Biochemist: The target is a CBM-cenC domain-containing protein from an unclassified Mesorhizobium.

Its sequence is: MLGRAPRARPELIINGDFASAVGWTAGGGWSIGSGVATAVSSGSLTRSISVTPGKAYEVLYNITAWSAGLVTPNLSGGTTASGSAASGVGAKRTIIVANSGNVTFGYTASGSPNLSIDDVSVREL

The starting minibinder is: MPRKLTPEELERFAEYLRRRYGREYSPEALREAAEAAANSEIKNDPEEYERYARAYLEALERA

A model of the two together, with the target as the first chain:
Amino acid sequence: MLGRAPRARPELIINGDFASAVGWTAGGGWSIGSGVATAVSSGSLTRSISVTPGKAYEVLYNITAWSAGLVTPNLSGGTTASGSAASGVGAKRTIIVANSGNVTFGYTASGSPNLSIDDVSVREL
Amino acid sequence: MPRKLTPEELERFAEYLRRRYGREYSPEALREAAEAAANSEIKNDPEEYERYARAYLEALERA
Repeated sequence: MLGRAPRARPELIINGDFASAVGWTAGGGWSIGSGVATAVSSGSLTRSISVTPGKAYEVLYNITAWSAGLVTPNLSGGTTASGSAASGVGAKRTIIVANSGNVTFGYTASGSPNLSIDDVSVREL
Repeated sequence: MPRKLTPEELERFAEYLRRRYGREYSPEALREAAEAAANSEIKNDPEEYERYARAYLEALERA
């Protein structure tokens, strides 16, 4: 028997549960602690990622606390590709198509933010 | 720094996608794809916006 294996969709994010800060760079306004990443002023939370230009990626995350502002997941380096901005507590999902030169995944917080995120996952569709 | 599309430019792009792909995709999917492309820092190049939107639409089918 040689059946087709299910298509593998590996998780691209290590420490997406923020159990540690390893792999993440918390720009101004962001901090990692108590199992979440929290933004209290504008800035970016970033990490390296290996993506293929032209491929689409599903981004999942949870806003666990929110009182103000927006958070926008993105692929940066080269031509930045941005997902949908989000606000409010709850599970979030967006699709980002990778552009040339994208080498960094992250979140940009804006709009006088006060919010926390957790459970970050990125997988090729 | 790449310029974001104006609301008028976005609407024209969404209409273009509806004309080209409206038999294959719902109006909601086409609007979503246009907005996704407009969110990116794509150079001001109509072909690059369309390439992005097509990849997005194909991904929605797989999602």

Structural biologist: All the structures here are modeled, so every effect on binding is a prediction rather than a measurement.

Biochemist: The first step makes the binder swaps S40→G/Y52→I. What happens?

Structural biologist: Predicted binding is greatly reduced from the start. The binder's Y52, in helix 3, hydrogen-bonds to the backbone of target V97 and rests against V97 and N99, while its loop residue S40 only grazes the target. Isoleucine cannot make that side-chain bond, and glycine may loosen the loop. The variant has no reliable placement on the target, and either swap could be responsible.

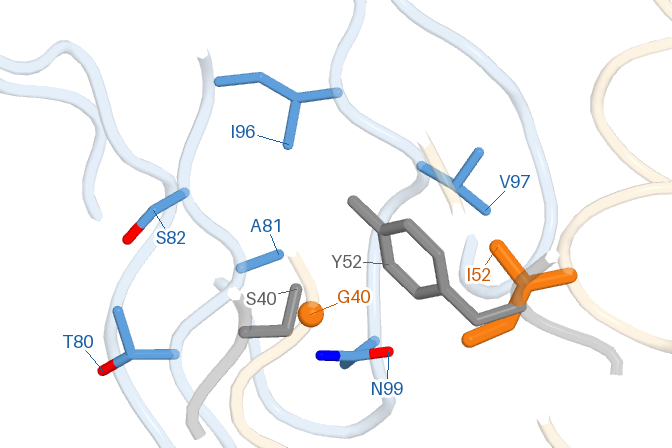
Binder swaps S40→G/Y52→I near target T80, S82, V97 and N99, with old side chains gray, new ones orange and target residues blue. Only one of the repeated predictions is pictured each time, with dashes for its possible hydrogen bonds; the description keeps to bonds found in a majority of the models.

Biochemist: What about S40→N/R51→L?

Structural biologist: That comes out far behind the start in the prediction, with no dependable bound arrangement. R51, in binder helix 3, hydrogen-bonds to target N99, which leucine's hydrocarbon side chain cannot do. Asparagine might also crowd the loop at position 40, but the effects cannot be separated.

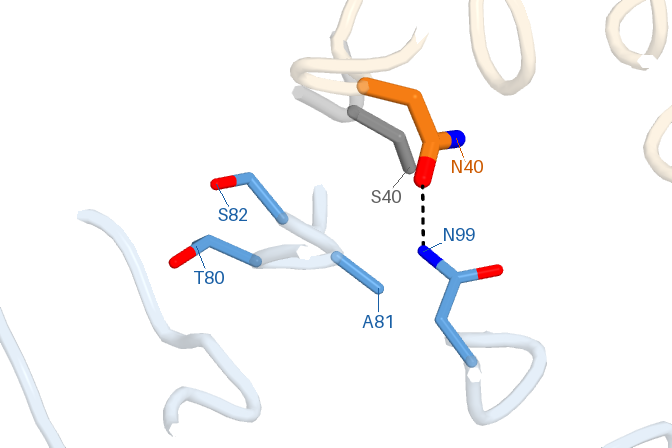
Binder swap S40→N beside target T80, A81, S82 and N99.

Biochemist: How does E41→N/A55→W fare?

Structural biologist: It is predicted to destabilize the starting complex severely. The binder's loop residue E41 lies against target T80, their backbones hydrogen-bonded, and A55 in helix 3 touches target V97. Asparagine could in principle keep a backbone bond, whereas tryptophan needs far more room than alanine. Crowding is plausible, though the new contacts are too uncertain to confirm it.

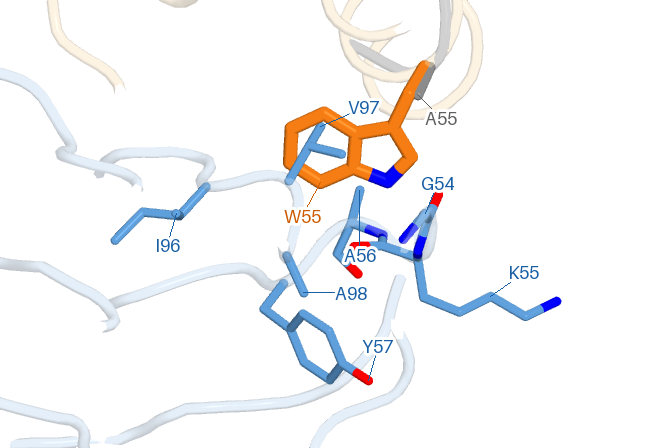
Binder swap A55→W, laid onto the earlier pose, near target G54, A56 and V97.

Biochemist: And R51→Q alone?

Structural biologist: Predicted binding is reduced relative to the start, and the binder's position becomes uncertain. Glutamine can form hydrogen bonds, but it is shorter than arginine and uncharged, so it may fail to keep the bond to target N99.

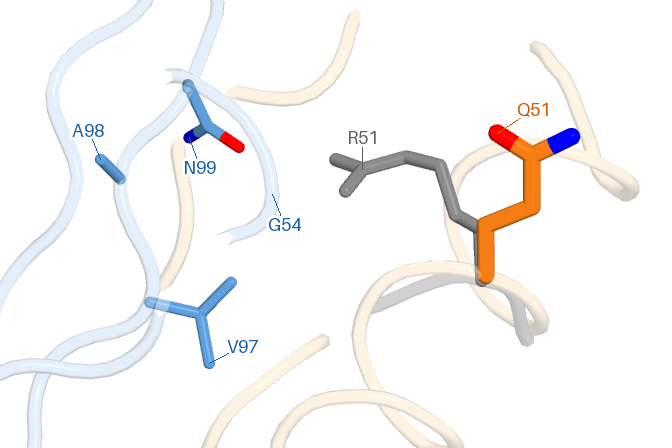
Binder swap R51→Q near target G54, V97, A98 and N99.

Biochemist: What does N39→Q/Y56→M do?

Structural biologist: It falls far behind the start in the prediction, and no convincing complex emerges. N39 in binder helix 2 touches target S82, while Y56 in helix 3 covers the target's strand residues I95 and V97. Flexible methionine may cover those hydrophobic side chains less well than a flat ring, although lengthening residue 39 could also contribute.

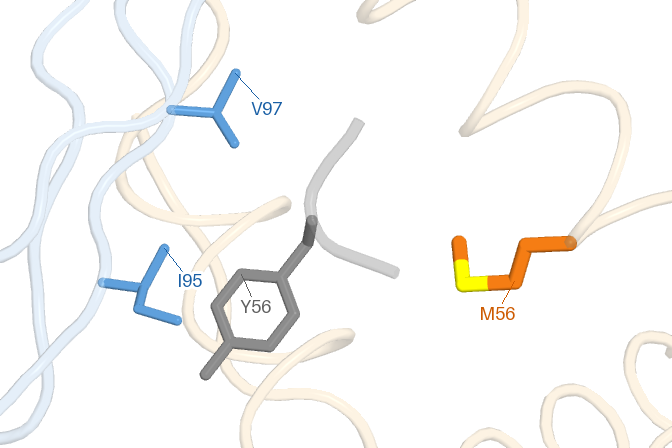
Binder swap Y56→M, laid onto the earlier pose, beside target I95 and V97.

Biochemist: Suppose the swaps are E41→Y/Y52→I.

Structural biologist: Predicted binding is sharply reduced, so the start remains the best design so far. Isoleucine again removes the ring and hydroxyl of a tyrosine that engages target V97, and a bulky aromatic replaces the glutamate beside target T80. With the binder's placement unresolved, neither can be singled out.

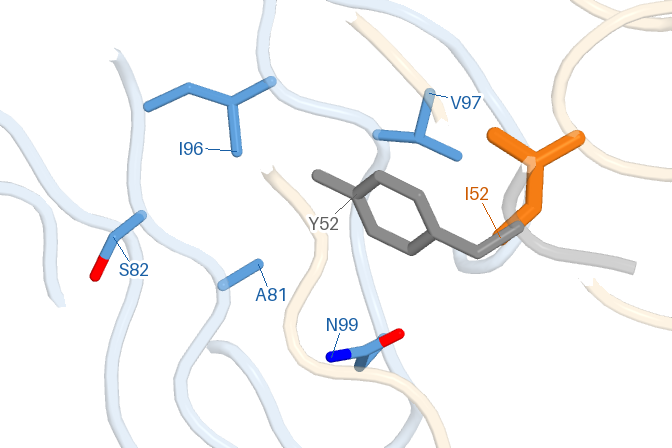
Binder swap Y52→I near target A81, S82, V97 and N99.

Biochemist: What comes of A33→V/N39→K?

Structural biologist: Predicted binding is greatly improved, making this the best design so far, and both swaps carry forward. Both lie in binder helix 2. Where N39 simply touches target S82, K39 hydrogen-bonds to it through its own backbone and also reaches target T72. Residue 33 makes no consistent target contact as either alanine or valine.

Elsewhere, binder E32 gains a salt bridge with target R93, binder A36 settles against target G83, and binder P2 meets target T79. The binder's Y52 gives up its bond to the V97 backbone and its contact with N99. I infer that helix 2 sits differently and broadens the interface, but this step cannot say which swap does that.

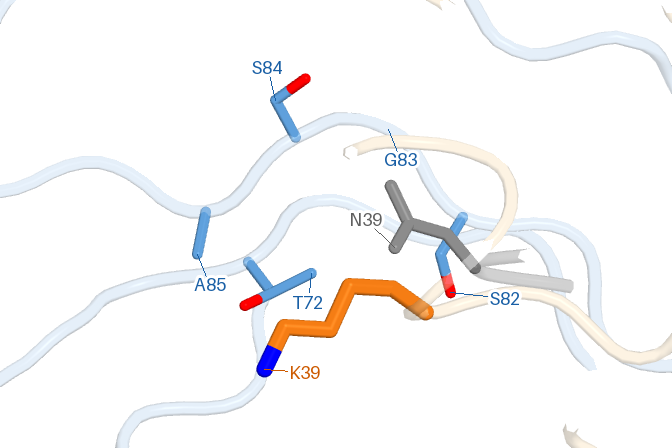
Binder swap N39→K near target T72, S82, G83 and S84.

Biochemist: On that background, what about E41→F?

Structural biologist: It is predicted to destabilize the complex strongly, leaving no well-defined binding mode. Binder E41 now hydrogen-bonds to the backbone of target T80 through both its backbone and its side chain. Phenylalanine's ring cannot replace the side-chain bond, which suggests that this loop position suits a polar group.

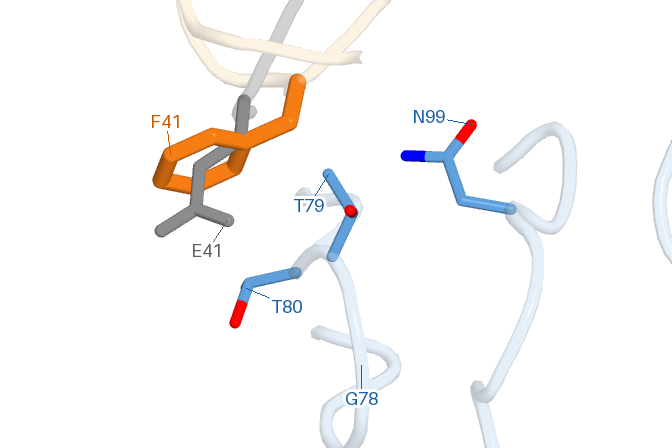
Binder swap E41→F beside target G78, T79, T80 and N99.

Biochemist: And R31→Q?

Structural biologist: In the prediction it comes out far behind the best design so far, and the binder cannot be placed reliably. R31, in binder helix 2, has no persistent target contact, so the contacts do not explain this result.

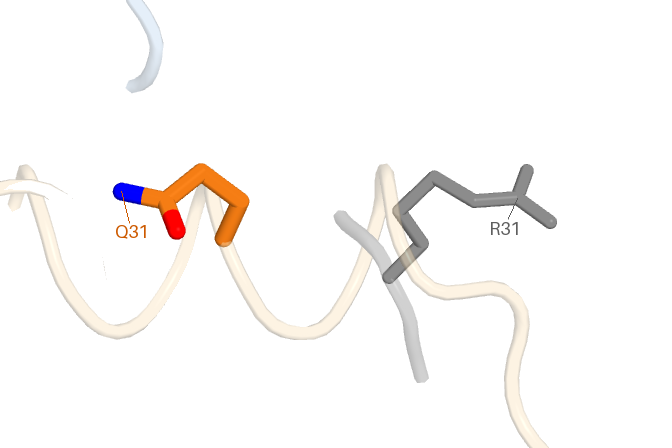
Binder swap R31→Q, laid onto the earlier pose, with no target residue close enough to draw.

Biochemist: How does S40→T compare?

Structural biologist: It comes out far ahead in the prediction and joins V33 and K39 in the best design so far. Like serine, threonine in this binder loop touches target A81 and hydrogen-bonds to the backbone of target S82. Meanwhile, binder K39 loses its backbone bond to S82, so the contacts alone do not account for the gain. Perhaps threonine's extra methyl group steadies the loop or tightens the fit while its hydroxyl preserves the bond.

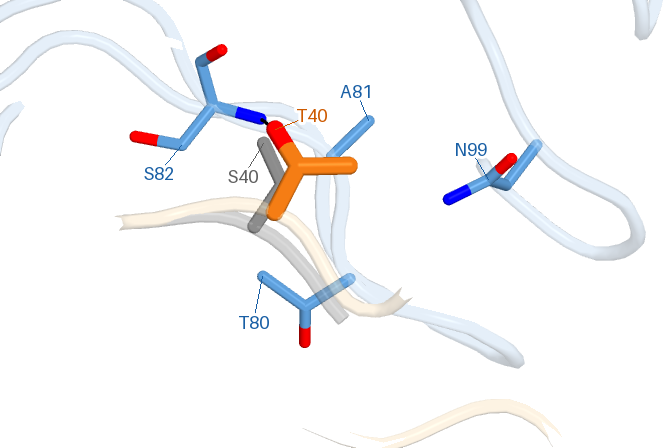
Binder swap S40→T beside target T80, A81, S82 and N99.

Biochemist: What happens with A55→F?

Structural biologist: Predicted binding is greatly reduced against the new best design, with no trustworthy bound structure. The small methyl group of binder A55 sits against target V97. Phenylalanine is hydrophobic too, so size is the likely problem: its ring may hold helix 3 away from the target strand.

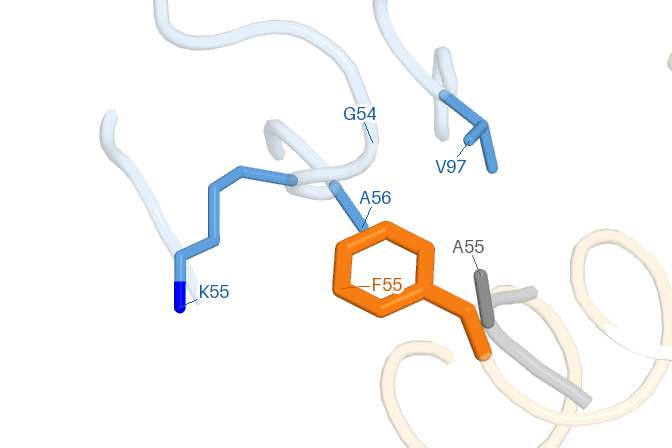
Binder swap A55→F, laid onto the earlier pose, near target G54, K55, A56 and V97.

Biochemist: What about A36→Q?

Structural biologist: That swap is predicted to destabilize the complex greatly. A36, in binder helix 2, lies against target G83, where the absence of a side chain allows a close approach. A longer, polar glutamine probably does not fit that gap, although the model gives no clear arrangement to inspect.

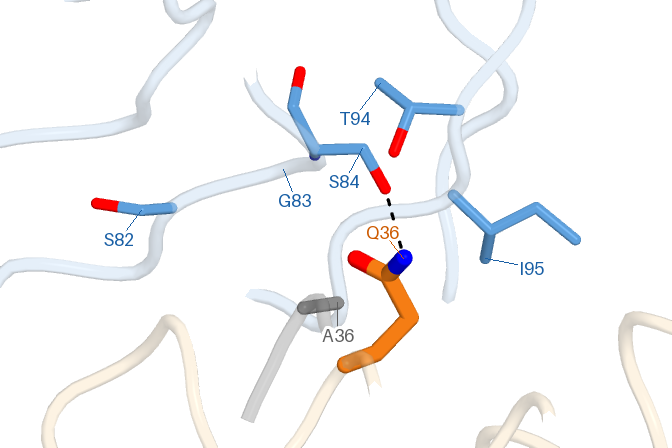
Binder swap A36→Q near target S82, G83, S84 and I95.

Biochemist: And the step with V33→A/E47→A?

Structural biologist: It lands far behind the best design so far in the prediction. Neither binder position, 33 in helix 2 or 47 in helix 3, holds a target contact before or after. Yet binder P2, E32 and A36 lose their respective contacts with target T79, R93 and G83. New hydrogen bonds, from binder K39 to target S84 and from binder T40 to target N99 and the T80 backbone, apparently do not compensate.

The lost contacts are those that arrive with A33→V/N39→K, which suggests that valine helps position helix 2 indirectly. Because E47 changes too, that remains an inference.

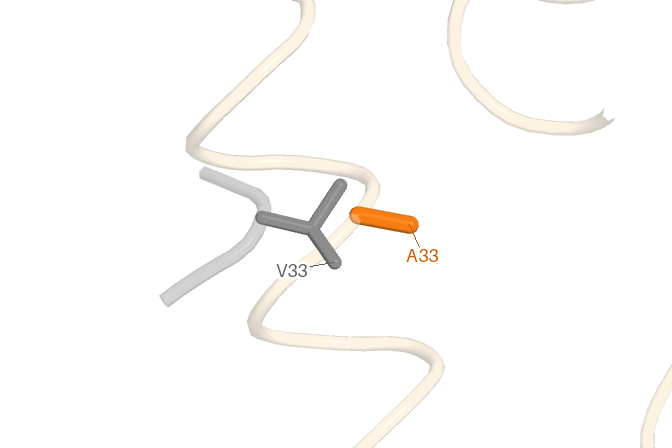
Binder swap V33→A, with no target residue near enough to be shown.

Biochemist: What is the effect of P2→N/Y56→M?

Structural biologist: Predicted binding is heavily reduced, and the binder finds no settled position. P2, in the binder's N-terminal loop, touches target T79, and Y56 spans target I95 and V97. Both rings give way to more flexible side chains, so the fit could suffer at either site.

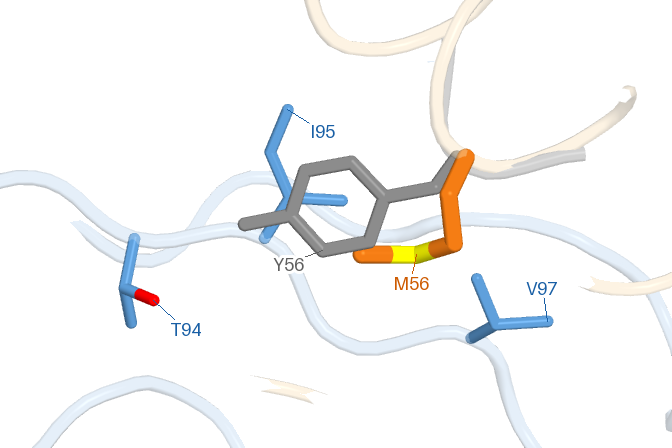
Binder swap Y56→M, laid onto the earlier pose, near target T94, I95 and V97.

Biochemist: How about E35→S/A55→W?

Structural biologist: The prediction puts it far behind, without a credible complex. E35 in binder helix 2 only brushes target S84, whereas A55 sits directly against target V97. Crowding by tryptophan would agree with the phenylalanine result, but tryptophan never appears alone, so the serine may share responsibility.

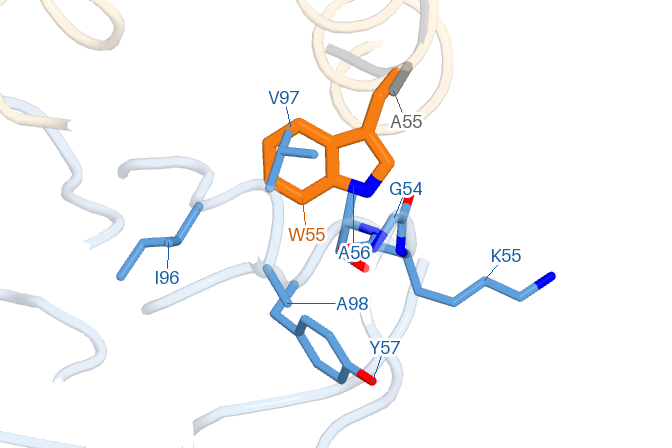
Binder swap A55→W, laid onto the earlier pose, beside target G54, A56 and V97.

Biochemist: What does A63→D do?

Structural biologist: It is predicted to destabilize the complex substantially, leaving the new contacts undefined. A63, the binder's C-terminal residue, rests against target L125. Aspartate brings a negative charge that prefers water, which is probably a poor match for that leucine.

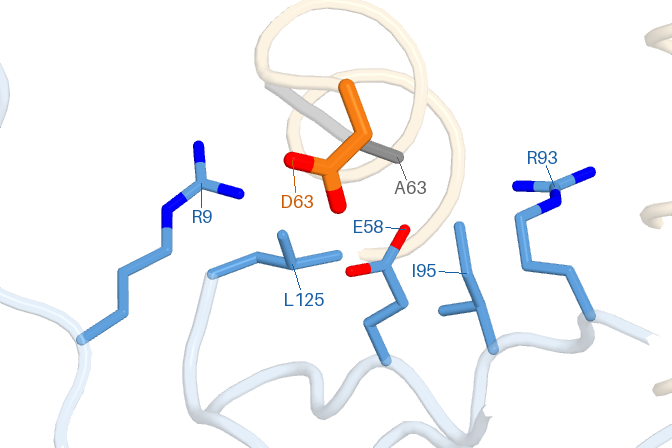
Binder swap A63→D, laid onto the earlier pose, near target R9, E58, R93 and L125.

Biochemist: And A59→L/L60→I?

Structural biologist: Predicted binding is greatly reduced, with no reliable docking arrangement. In binder helix 3, A59 touches target I95 and L125, and L60 touches I95. Both swaps stay hydrophobic, but one adds bulk and the other moves a branch next to the backbone. Either could disturb a close fit.

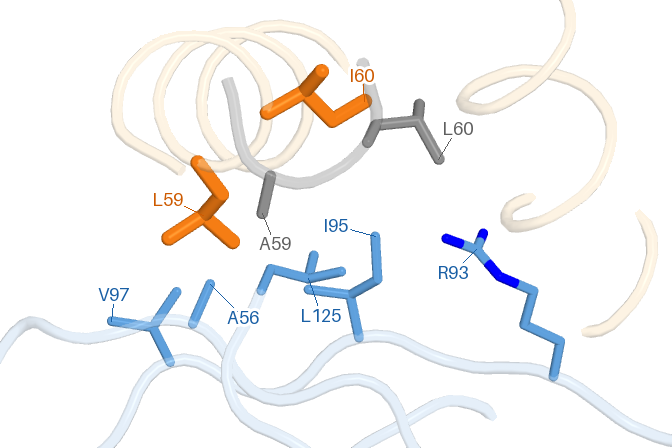
Binder swaps A59→L/L60→I near target I95, V97 and L125.

Biochemist: Which design is best overall?

Structural biologist: The one carrying A33→V/N39→K/S40→T, which comes out far ahead of the start in the prediction and has a confidently modeled interface.

Its sequence is: MPRKLTPEELERFAEYLRRRYGREYSPEALREVAEAAAKTEIKNDPEEYERYARAYLEALERA

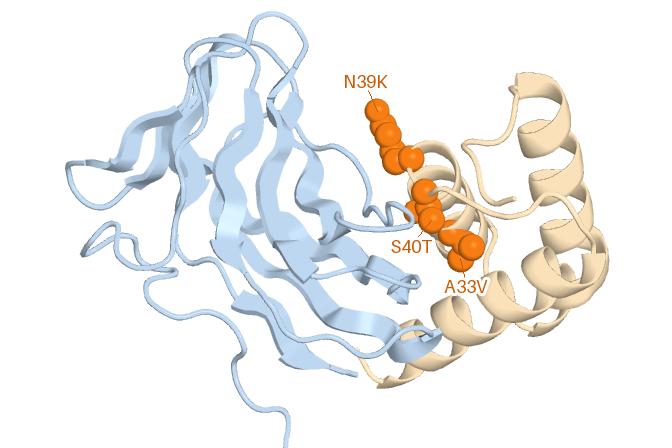
The whole final complex, with the target pale blue, the binder pale orange and side chains that differ from the start as orange spheres.

Biochemist: So what does this target want from a binder?

Structural biologist: The predictions favor a close hydrophobic fit between binder helix 3 and target I95, V97 and L125. On the binder, that means aromatic Y52 and Y56, leucine at 60 and small alanines at 55, 59 and 63, with R62 hydrogen-bonding to the L125 backbone. The evidence for 52, 56, 59 and 60 comes only from contacts and paired swaps.

Along the target loop from T79 to G83, they favor polar binder residues that bond to the backbone, T40 with S82 and E41 with T80, together with a small A36 against G83 and P2 against T79. Binder E32 adds a salt bridge to target R93. V33 and K39 are favored as a pair, though neither has a steady target contact in the final model.

They disfavor bulk at binder positions 36 and 55, an aromatic at 41, aspartate at 63, and glutamine in place of R31 or, in the starting design, R51. Overall, they favor small side chains where the surfaces meet closely and hydrogen-bonding groups where the target offers its backbone.